The target is HspR, a putative chaperone locus transcriptional regulator from Actinomycetes.

Target sequence: MSPSDVDPAQGVYGISVAADLVGMDPQSLRAYERRGLLDPARTGGGTRRYSSDDLARLQRIGHLLAAGLNLAGIARVLELETENARLRAALELTQAADVKPPPRPDRPRATD

Starting antibody Fv, with its heavy chain (HC) and light chain (LC) each numbered sequentially: VH: QITLKESGPTLVKPTQTLTLTCTFSGFSLTPDNLMISWIRQPPGKALEWLASILLNDAELYNPSLKSRLTVTKDTSKNQVVLTMTNMDPVDTATYYCARSETGPFDYWGQGTLVTVSS VL: DIQMTQSPSSLSTSVGDRVTITCRASQDIDKELAWYQQKPGKAPKLLIYDATSLQSGVASRFSGSGSGTDFTFTISSLQPEDVATYFCQQYDSLPRTFGQGTKLEIK

Backbone model:
């Protein structure tokens, strides 16, 4: 059993492989990127590299399409899901017990 | 230091199954964006992509040949194996294994000529 | 499947000449295109990737241009060691497909 060593945010797949793995065509992946639904990493030569997180996002886009949303609606859903996750993470940090305050960096102190 | 080497039979009879092994060194098939592909070239003709195998064991096949192809890996031996069933004289070609990260094939083995003949 | 059509199929020219080879894809492949050199009995060697990027260790006389469907490979000044067959290859879609090749010879 191979352990997962790959950072899920690290771009590893080229467009043809990513498209095949999610059951889409490459032109759709580029269209979603142009609409701001996906922001894959790029090589120094400008070629897209898709991460496991990007594949999960593409699969989510596919599910929302199947649910009858158009791309504008999907963009809004994905924005709201991202903000919801961010807010939930912030709430969990607030609910973790207070951490002892760090030594106060005197406000006039130059940054180190 | 990165090398790939194809091994297997050079002569196969029609209807037999071809098994080719790609042994590689200087890198591993870890989840850091590498894949090994099989490509063939009939004499005097264009290269044809056959199959690829990725770090996460995803297998990709040329749809025109998918029913005849199986690609597997043995990471403990740094090997990738291609099996192609029901060989025919039109399958006579040089078979290469090659490495890629996102698209182009940056390292190739020397290739092995497989002749399919009675 | 995306067809890759190269032109010309063969070319004979002189040392020092500028060589131009074209490759046309049957549909938009953005910049997902590579150029390879193959000498007889040898595996292909990657020269250009992402349509325009020079592979490490490849001489600067080789270059590529284009995007979408029309691509050009250029040797700025032909050298004797450049006698080979040159292929384009798309990696936008599966199956990955190759051009039929352009055989380059010196007069």
């Amino acid at each position: 059993m191979s352990p997962s060593d790959v950072d899920p945010a690290q771009g590893v797949y080229g467009i043809s492989v990513a498209a095949d793995l999610v059951g889409m065509d490459p032109q759709s992946l580029r269209a979603y990127e142009r609409r701001g639904l996906l922001d894959p990493a790029r090589t120094g030569g400008g070629t897209r590299r898709y991460s496991s997180d990007d594949l999960a996002r593409l699969q989510r886009i596919g599910h929302l399409l199947a649910a009858g949303l158009n791309l504008a609606g999907i963009a809004r859903v994905l924005e709201l899901e991202t903000e919801n996750a961010r807010l939930r993470a912030a709430l969990e940090l607030t609910q973790a017990a207070d951490v002892k305050p760090p030594p106060r960096p005197d406000r006039p102190r130059a940054t180190d | 230091q990165i090398t790939l080497k194809e091994s297997g039979p050079t002569l196969v009879k029609p209807t037999q199954t071809l098994t080719l092994t790609c042994t590689f060194s200087g890198f591993s098939l870890t989840p850091d964006n590498l894949m090994i592909s099989w490509i063939r070239q009939p004499p005097g003709k264009a290269l044809e992509w056959l199959a690829s195998i990725l770090l996460n064991d995803a297998e990709l096949y040329n749809p025109s040949l998918k029913s005849r192809l199986t690609v597997t890996k043995d990471t403990s031996k740094n090997q990738v194996v291609l099996t192609m069933t029901n060989m025919d004289p039109v399958d006579t070609a040089t078979y290469y294994c090659a490495r890629s990260e996102t698209g182009p094939f940056d390292y190739w083995g020397q290739g092995t000529l497989v002749t399919v003949s009675s | 499947d995306i067809q890759m059509t190269q032109s010309p199929s063969s070319l004979s020219t002189s040392v020092g000449d500028r060589v131009t080879i074209t490759c046309r894809a049957s549909q938009d492949i953005d910049k997902e295109l590579a150029w390879y050199q193959q000498k007889p009995g040898k595996a292909p060697k990657l020269l250009i990737y992402d349509a325009t990027s020079l592979q490490s260790g490849v001489a600067s006389r080789f270059s590529g241009s284009g995007s979408g469907t029309d691509f050009t490979f250029t040797i700025s000044s032909l050298q004797p060691e450049d006698v080979a067959t040159y292929f384009c290859q798309q990696y936008d879609s599966l199956p990955r497909t190759f051009g039929q090749g352009t055989k380059l010879e010196i007069k």

All structures and effects on binding here are computed estimates, untested by experiment.

## HC position 54

Would HC p.Leu54Lys loosen the starting design's grip on the target? Yes, its predicted grip loosens. The leucine rests against target Tyr13, whereas the lysine variant cannot be placed reliably. A charge may be unwelcome beside that aromatic ring. The start remains the template, the best design so far.

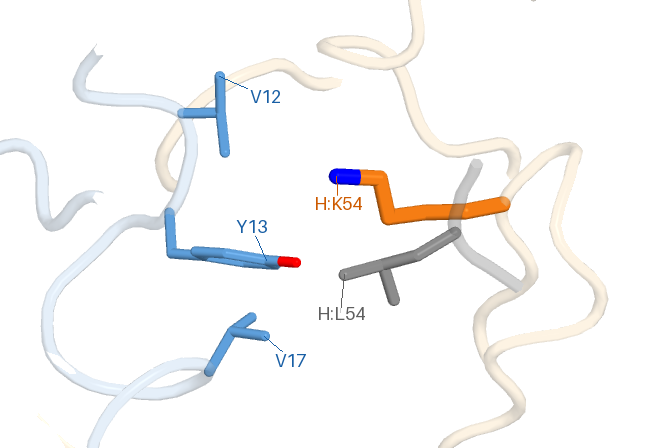
HC p.Leu54Lys near target Val12, Tyr13 and Val17, with the old side chain gray, the new one orange and target residues blue. Throughout, dashed lines are the polar contacts of just the one model drawn; the text goes by what most predictions agree on, which may be fewer bonds.

## LC position 53

Imagine a variant that differs from the template only by LC p.Ser53Thr. How does its affinity compare? It is predicted to be roughly unchanged. Both small hydroxyl side chains merely graze target Gly45. Although LC Asp28 gains a backbone hydrogen bond to target Gln27, the template stays.

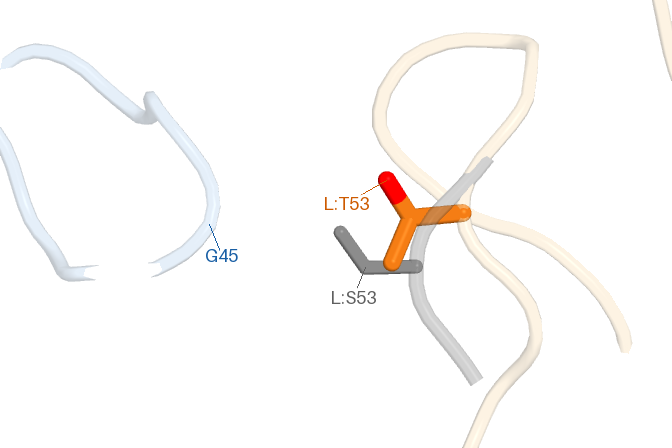
LC p.Ser53Thr beside target Gly45.

## LC positions 30 and 93

What affinity change is expected from LC p.Asp30Leu/p.Ser93Thr? A large decrease. LC Asp30 forms a salt bridge with target Arg48 and lies against target Arg30, while LC Ser93 makes little contact. The variant has no trustworthy modeled position. Removing an acid beside these arginines is a plausible cause, though neither substitution is tested alone.

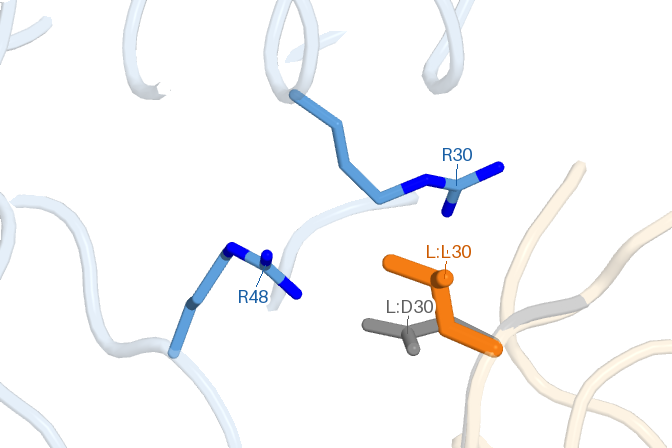
LC p.Asp30Leu, overlaid on the template's pose, with target Arg30 and Arg48.

## HC position 102 and LC position 93

Is the HC p.Thr102Asp/LC p.Ser93Met variant a better binder than the template? No, they are predicted to be on par. HC Asp102 turns packing against target Arg49 into a salt bridge, and LC Met93 settles against target Pro26. Losses elsewhere, including the hydrogen bond from LC Asp50 to target Thr43, may offset these gains. Neither substitution is kept.

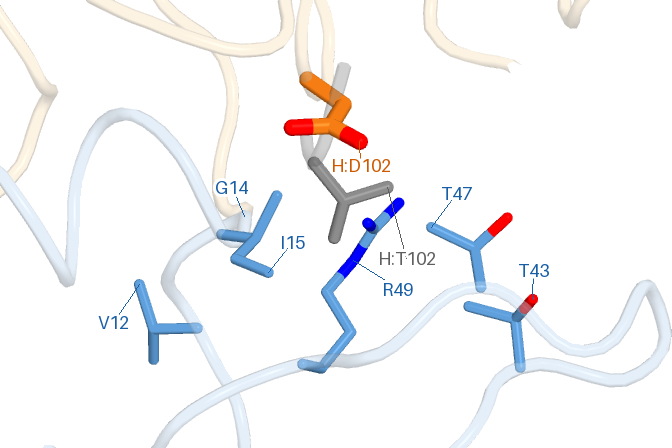
HC p.Thr102Asp among target residues including Gly14, Thr43 and Arg49.

## HC positions 32 and 55

Does HC p.Asp32Pro/p.Leu55Gly push the modeled affinity up or down? Up, by a wide margin. HC Pro32 nestles against target Val6, which the aspartate only brushes, while neither residue at HC 55 holds a steady contact. HC Asn33 gains a hydrogen bond to the backbone of target Val12 and packing with target Tyr13, although HC Leu54 and Leu60 lose some packing.

Rigid proline and flexible glycine may reseat their loops, but their contributions cannot be separated. This variant becomes the template.

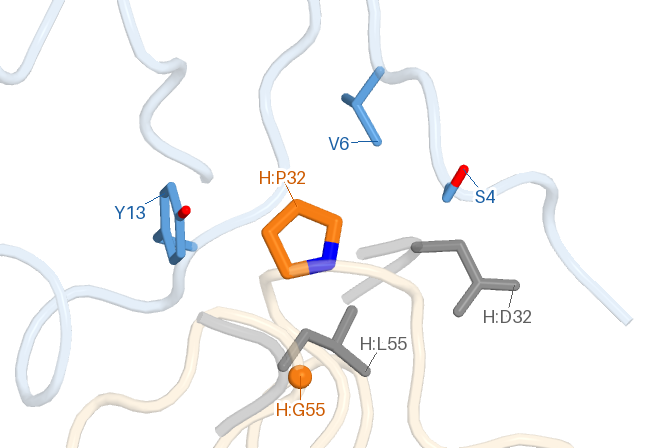
HC p.Asp32Pro/p.Leu55Gly near target Ser4, Val6 and Tyr13, with the old binder overlaid on the new pose.

## HC position 104

Is HC p.Pro104Tyr predicted to give the better binder? Yes, it is. The proline has no lasting contact, whereas tyrosine just reaches target Arg49, and HC Thr102 gains packing with target Gly14. With so light a touch, the benefit may come through the loop's shape. The substitution joins the template.

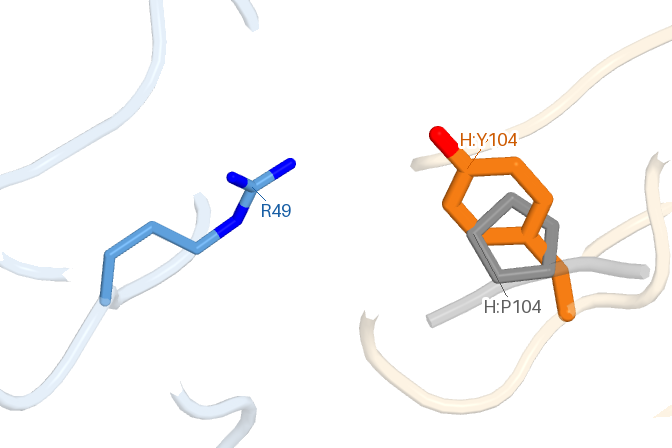
HC p.Pro104Tyr beside target Arg49.

## HC positions 33 and 102

If HC p.Asn33Leu/p.Thr102Asn were made, would the binder lose grip? Yes, its predicted grip loosens greatly, and no dependable bound arrangement emerges. Leucine's side chain cannot replace the hydrogen bond from HC Asn33 to the backbone of target Val12. Asparagine may also fit less well than HC Thr102 against target Gly14 and Arg49. Either could be responsible.

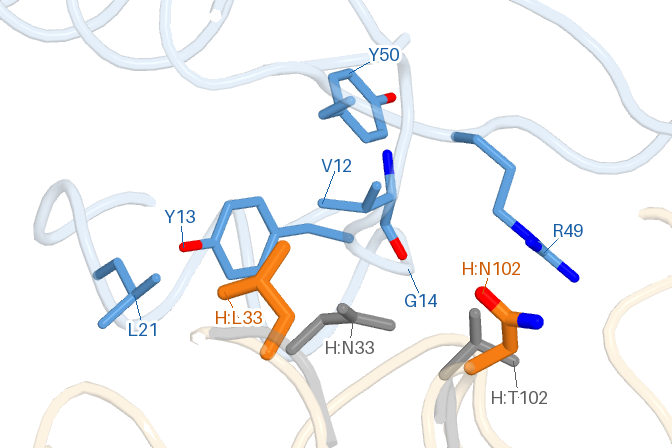
HC p.Asn33Leu/p.Thr102Asn, overlaid on the template's pose, near target Val12, Tyr13, Gly14 and Arg49.

## LC positions 32 and 92

Picture the template with LC p.Glu32Gly/p.Asp92Ser. How does its computed affinity compare? It is lower. Glycine gives up the glutamate's packing with target Ile15 and Thr47, and serine loses the aspartate's salt bridge to target Arg30. LC Asp28 pairs with that arginine instead, apparently without making up the difference.

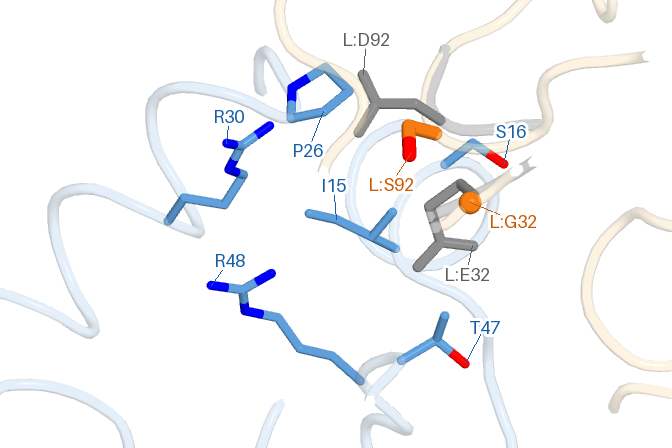
LC p.Glu32Gly/p.Asp92Ser near target Ile15, Arg30 and Thr47.

## HC position 56

What is the expected affinity change for HC p.Asn56Asp? A decrease. Both side chains hydrogen-bond to target Tyr13, and LC Asp30 even gains packing with target Arg30, so the contacts do not explain the result. The added charge may be costly to shield from water.

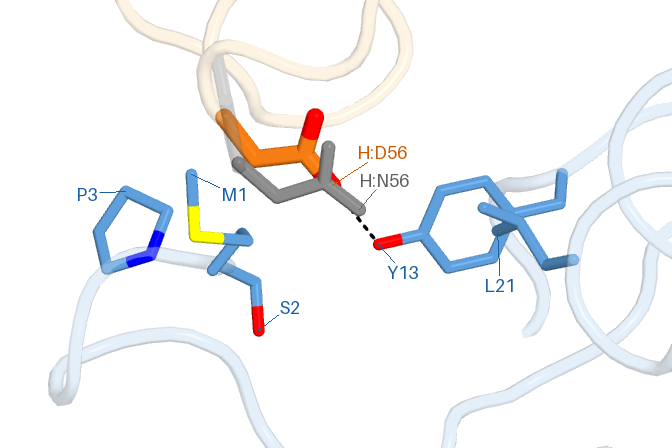
HC p.Asn56Asp near target Met1, Tyr13 and Leu21.

## LC positions 30 and 50

Would you judge LC p.Asp30Tyr/p.Asp50Gln a better binder than the template? It is predicted to be far poorer. LC Tyr30 lies against target Arg30 and Arg48 but forfeits the salt bridge to the latter. LC Gln50 keeps the hydrogen bond to target Thr47 and loses the one to Thr43. HC Asn33 also loses its bond to the target backbone. Added packing seems a poor replacement for these polar contacts.

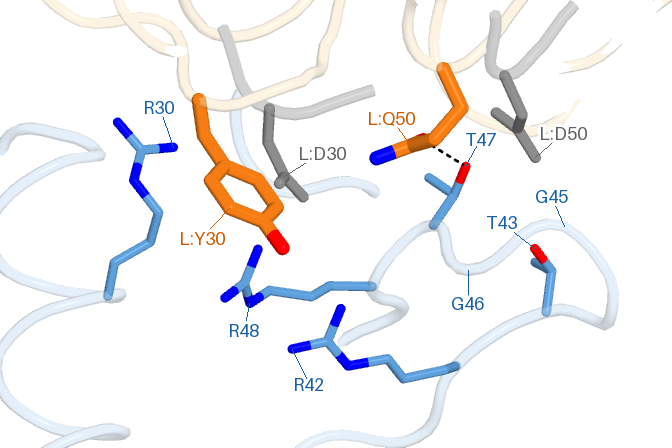
LC p.Asp30Tyr/p.Asp50Gln near target Arg30, Thr43, Thr47 and Arg48.

## HC position 104 and LC position 27

Which way does HC p.Tyr104Phe/LC p.Gln27Ile move the predicted affinity? Neither way, it seems. HC Phe104 loses the faint contact with target Arg49, and LC 27 only skims target Gln27 before and after. The tyrosine hydroxyl therefore looks dispensable, but the template is unchanged.

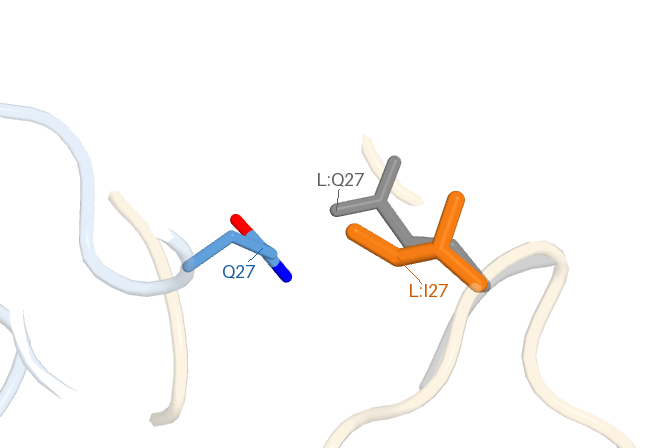
LC p.Gln27Ile beside target Gln27.

## HC position 54 again

Is the HC p.Leu54Trp variant predicted to bind better? No, far worse. In this template the leucine lightly touches target Tyr13 and Val17, and with tryptophan the binder's placement becomes uncertain. Since lysine also fares worse, the site may prefer a nonpolar side chain of moderate size.

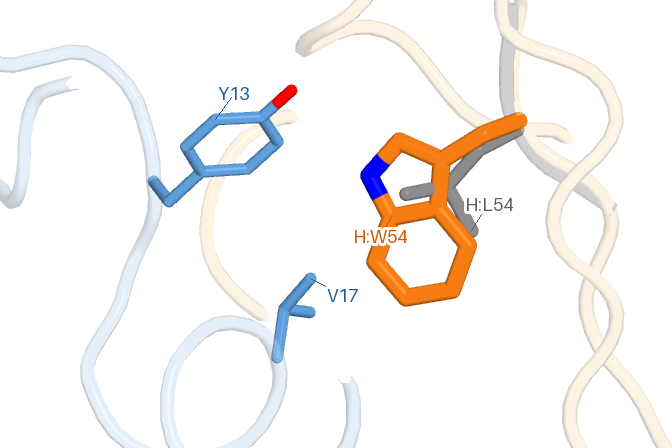
HC p.Leu54Trp, overlaid on the template's pose, with target Tyr13 and Val17.

## LC positions 31 and 91

Would LC p.Lys31Asp/p.Tyr91Ser cost the binder some grip? Yes, its modeled grip weakens. LC 31 trades a hydrogen bond to the backbone of target Gly45 for bonding and packing with target Thr47. Meanwhile, LC Glu32 loses its packing with that threonine, and LC Asp50 its bond to target Thr43.

Another acid may unsettle these acidic neighbors. LC 91 keeps its backbone bond to target Ser16, though losing its ring could also matter.

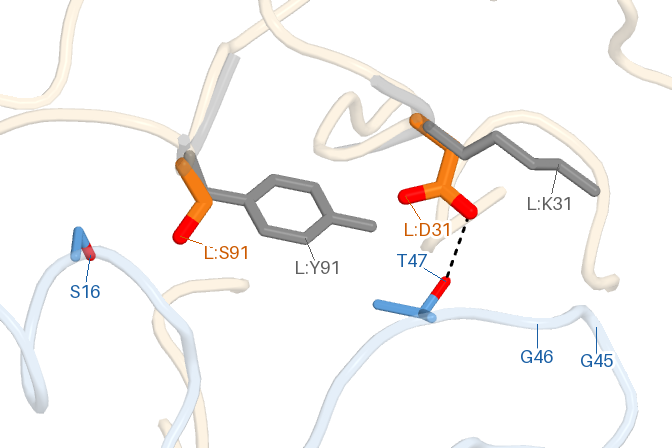
LC p.Lys31Asp/p.Tyr91Ser with target Ser16, Gly45, Gly46 and Thr47.

## LC positions 53 and 96

Suppose the template carries LC p.Ser53Thr/p.Arg96Trp. How does its affinity compare? It is predicted to be higher. LC Trp96 preserves the arginine's hydrogen bond to target Ser16 and adds packing with target Ser16 and Val17, which LC Leu94 and HC Met35 respectively give up.

LC Thr53 still only grazes target Gly45 and is neutral alone in the starting design, so tryptophan probably supplies the gain. Both substitutions enter the template.

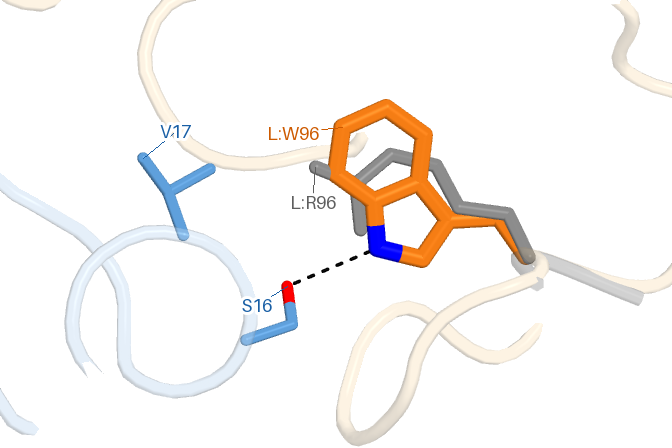
LC p.Arg96Trp with target Ser16 and Val17.

## LC positions 93 and 94

What change in affinity should we expect from LC p.Ser93Tyr/p.Leu94Tyr? A large decrease. LC Tyr93 replaces serine's slight contacts with packing against target Pro26 and Gln27, plus a hydrogen bond to the latter. LC Tyr94 keeps leucine's contact with target Asp20 and adds target Ser16. These richer contacts leave the drop unexplained.

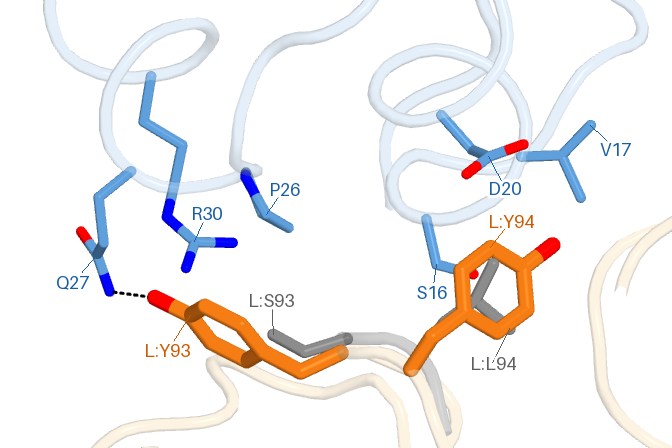
LC p.Ser93Tyr/p.Leu94Tyr near target Ser16, Asp20, Pro26 and Gln27.

## The resulting design

The best design carries HC p.Asp32Pro/p.Leu55Gly/p.Pro104Tyr and LC p.Ser53Thr/p.Arg96Trp. It is predicted to bind far better than the start, with a confidently modeled interface.

Final sequence: VH: QITLKESGPTLVKPTQTLTLTCTFSGFSLTPPNLMISWIRQPPGKALEWLASILGNDAELYNPSLKSRLTVTKDTSKNQVVLTMTNMDPVDTATYYCARSETGYFDYWGQGTLVTVSS VL: DIQMTQSPSSLSTSVGDRVTITCRASQDIDKELAWYQQKPGKAPKLLIYDATTLQSGVASRFSGSGSGTDFTFTISSLQPEDVATYFCQQYDSLPWTFGQGTKLEIK

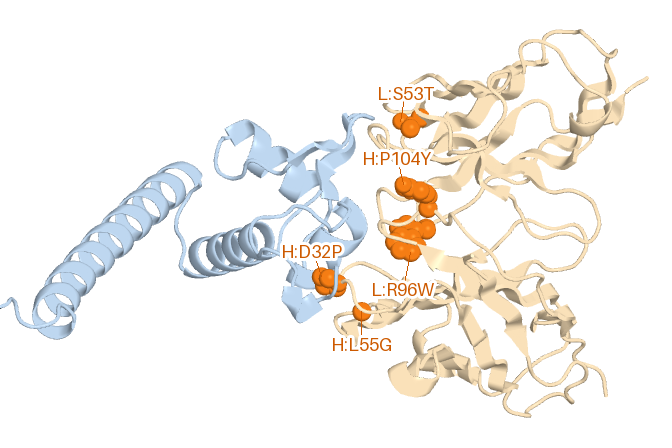
The final complex, with the target pale blue, the binder pale orange and side chains that differ from the start as orange spheres.

The predictions favor LC aspartates at 30 and 92 for target Arg48 and Arg30, and at 50 for target Thr43 and Thr47, supported by LC Lys31 and Glu32. At target Ser16 and Val17, they favor a ring that can both hydrogen-bond and pack, as LC Trp96 does.

On the HC, they favor Pro32 against target Val6, together with HC Gly55, and neutral amides at HC 33 and 56 for target Val12 and Tyr13. HC Thr102 covers target Gly14 and Arg49, with an aromatic residue preferred at HC 104.

They disfavor lysine or tryptophan at HC 54, aspartate at HC 56, and paired tyrosines at LC 93 and 94. Variants that remove those LC acids or add one at LC 31 also fare worse, although that evidence comes entirely from combined substitutions.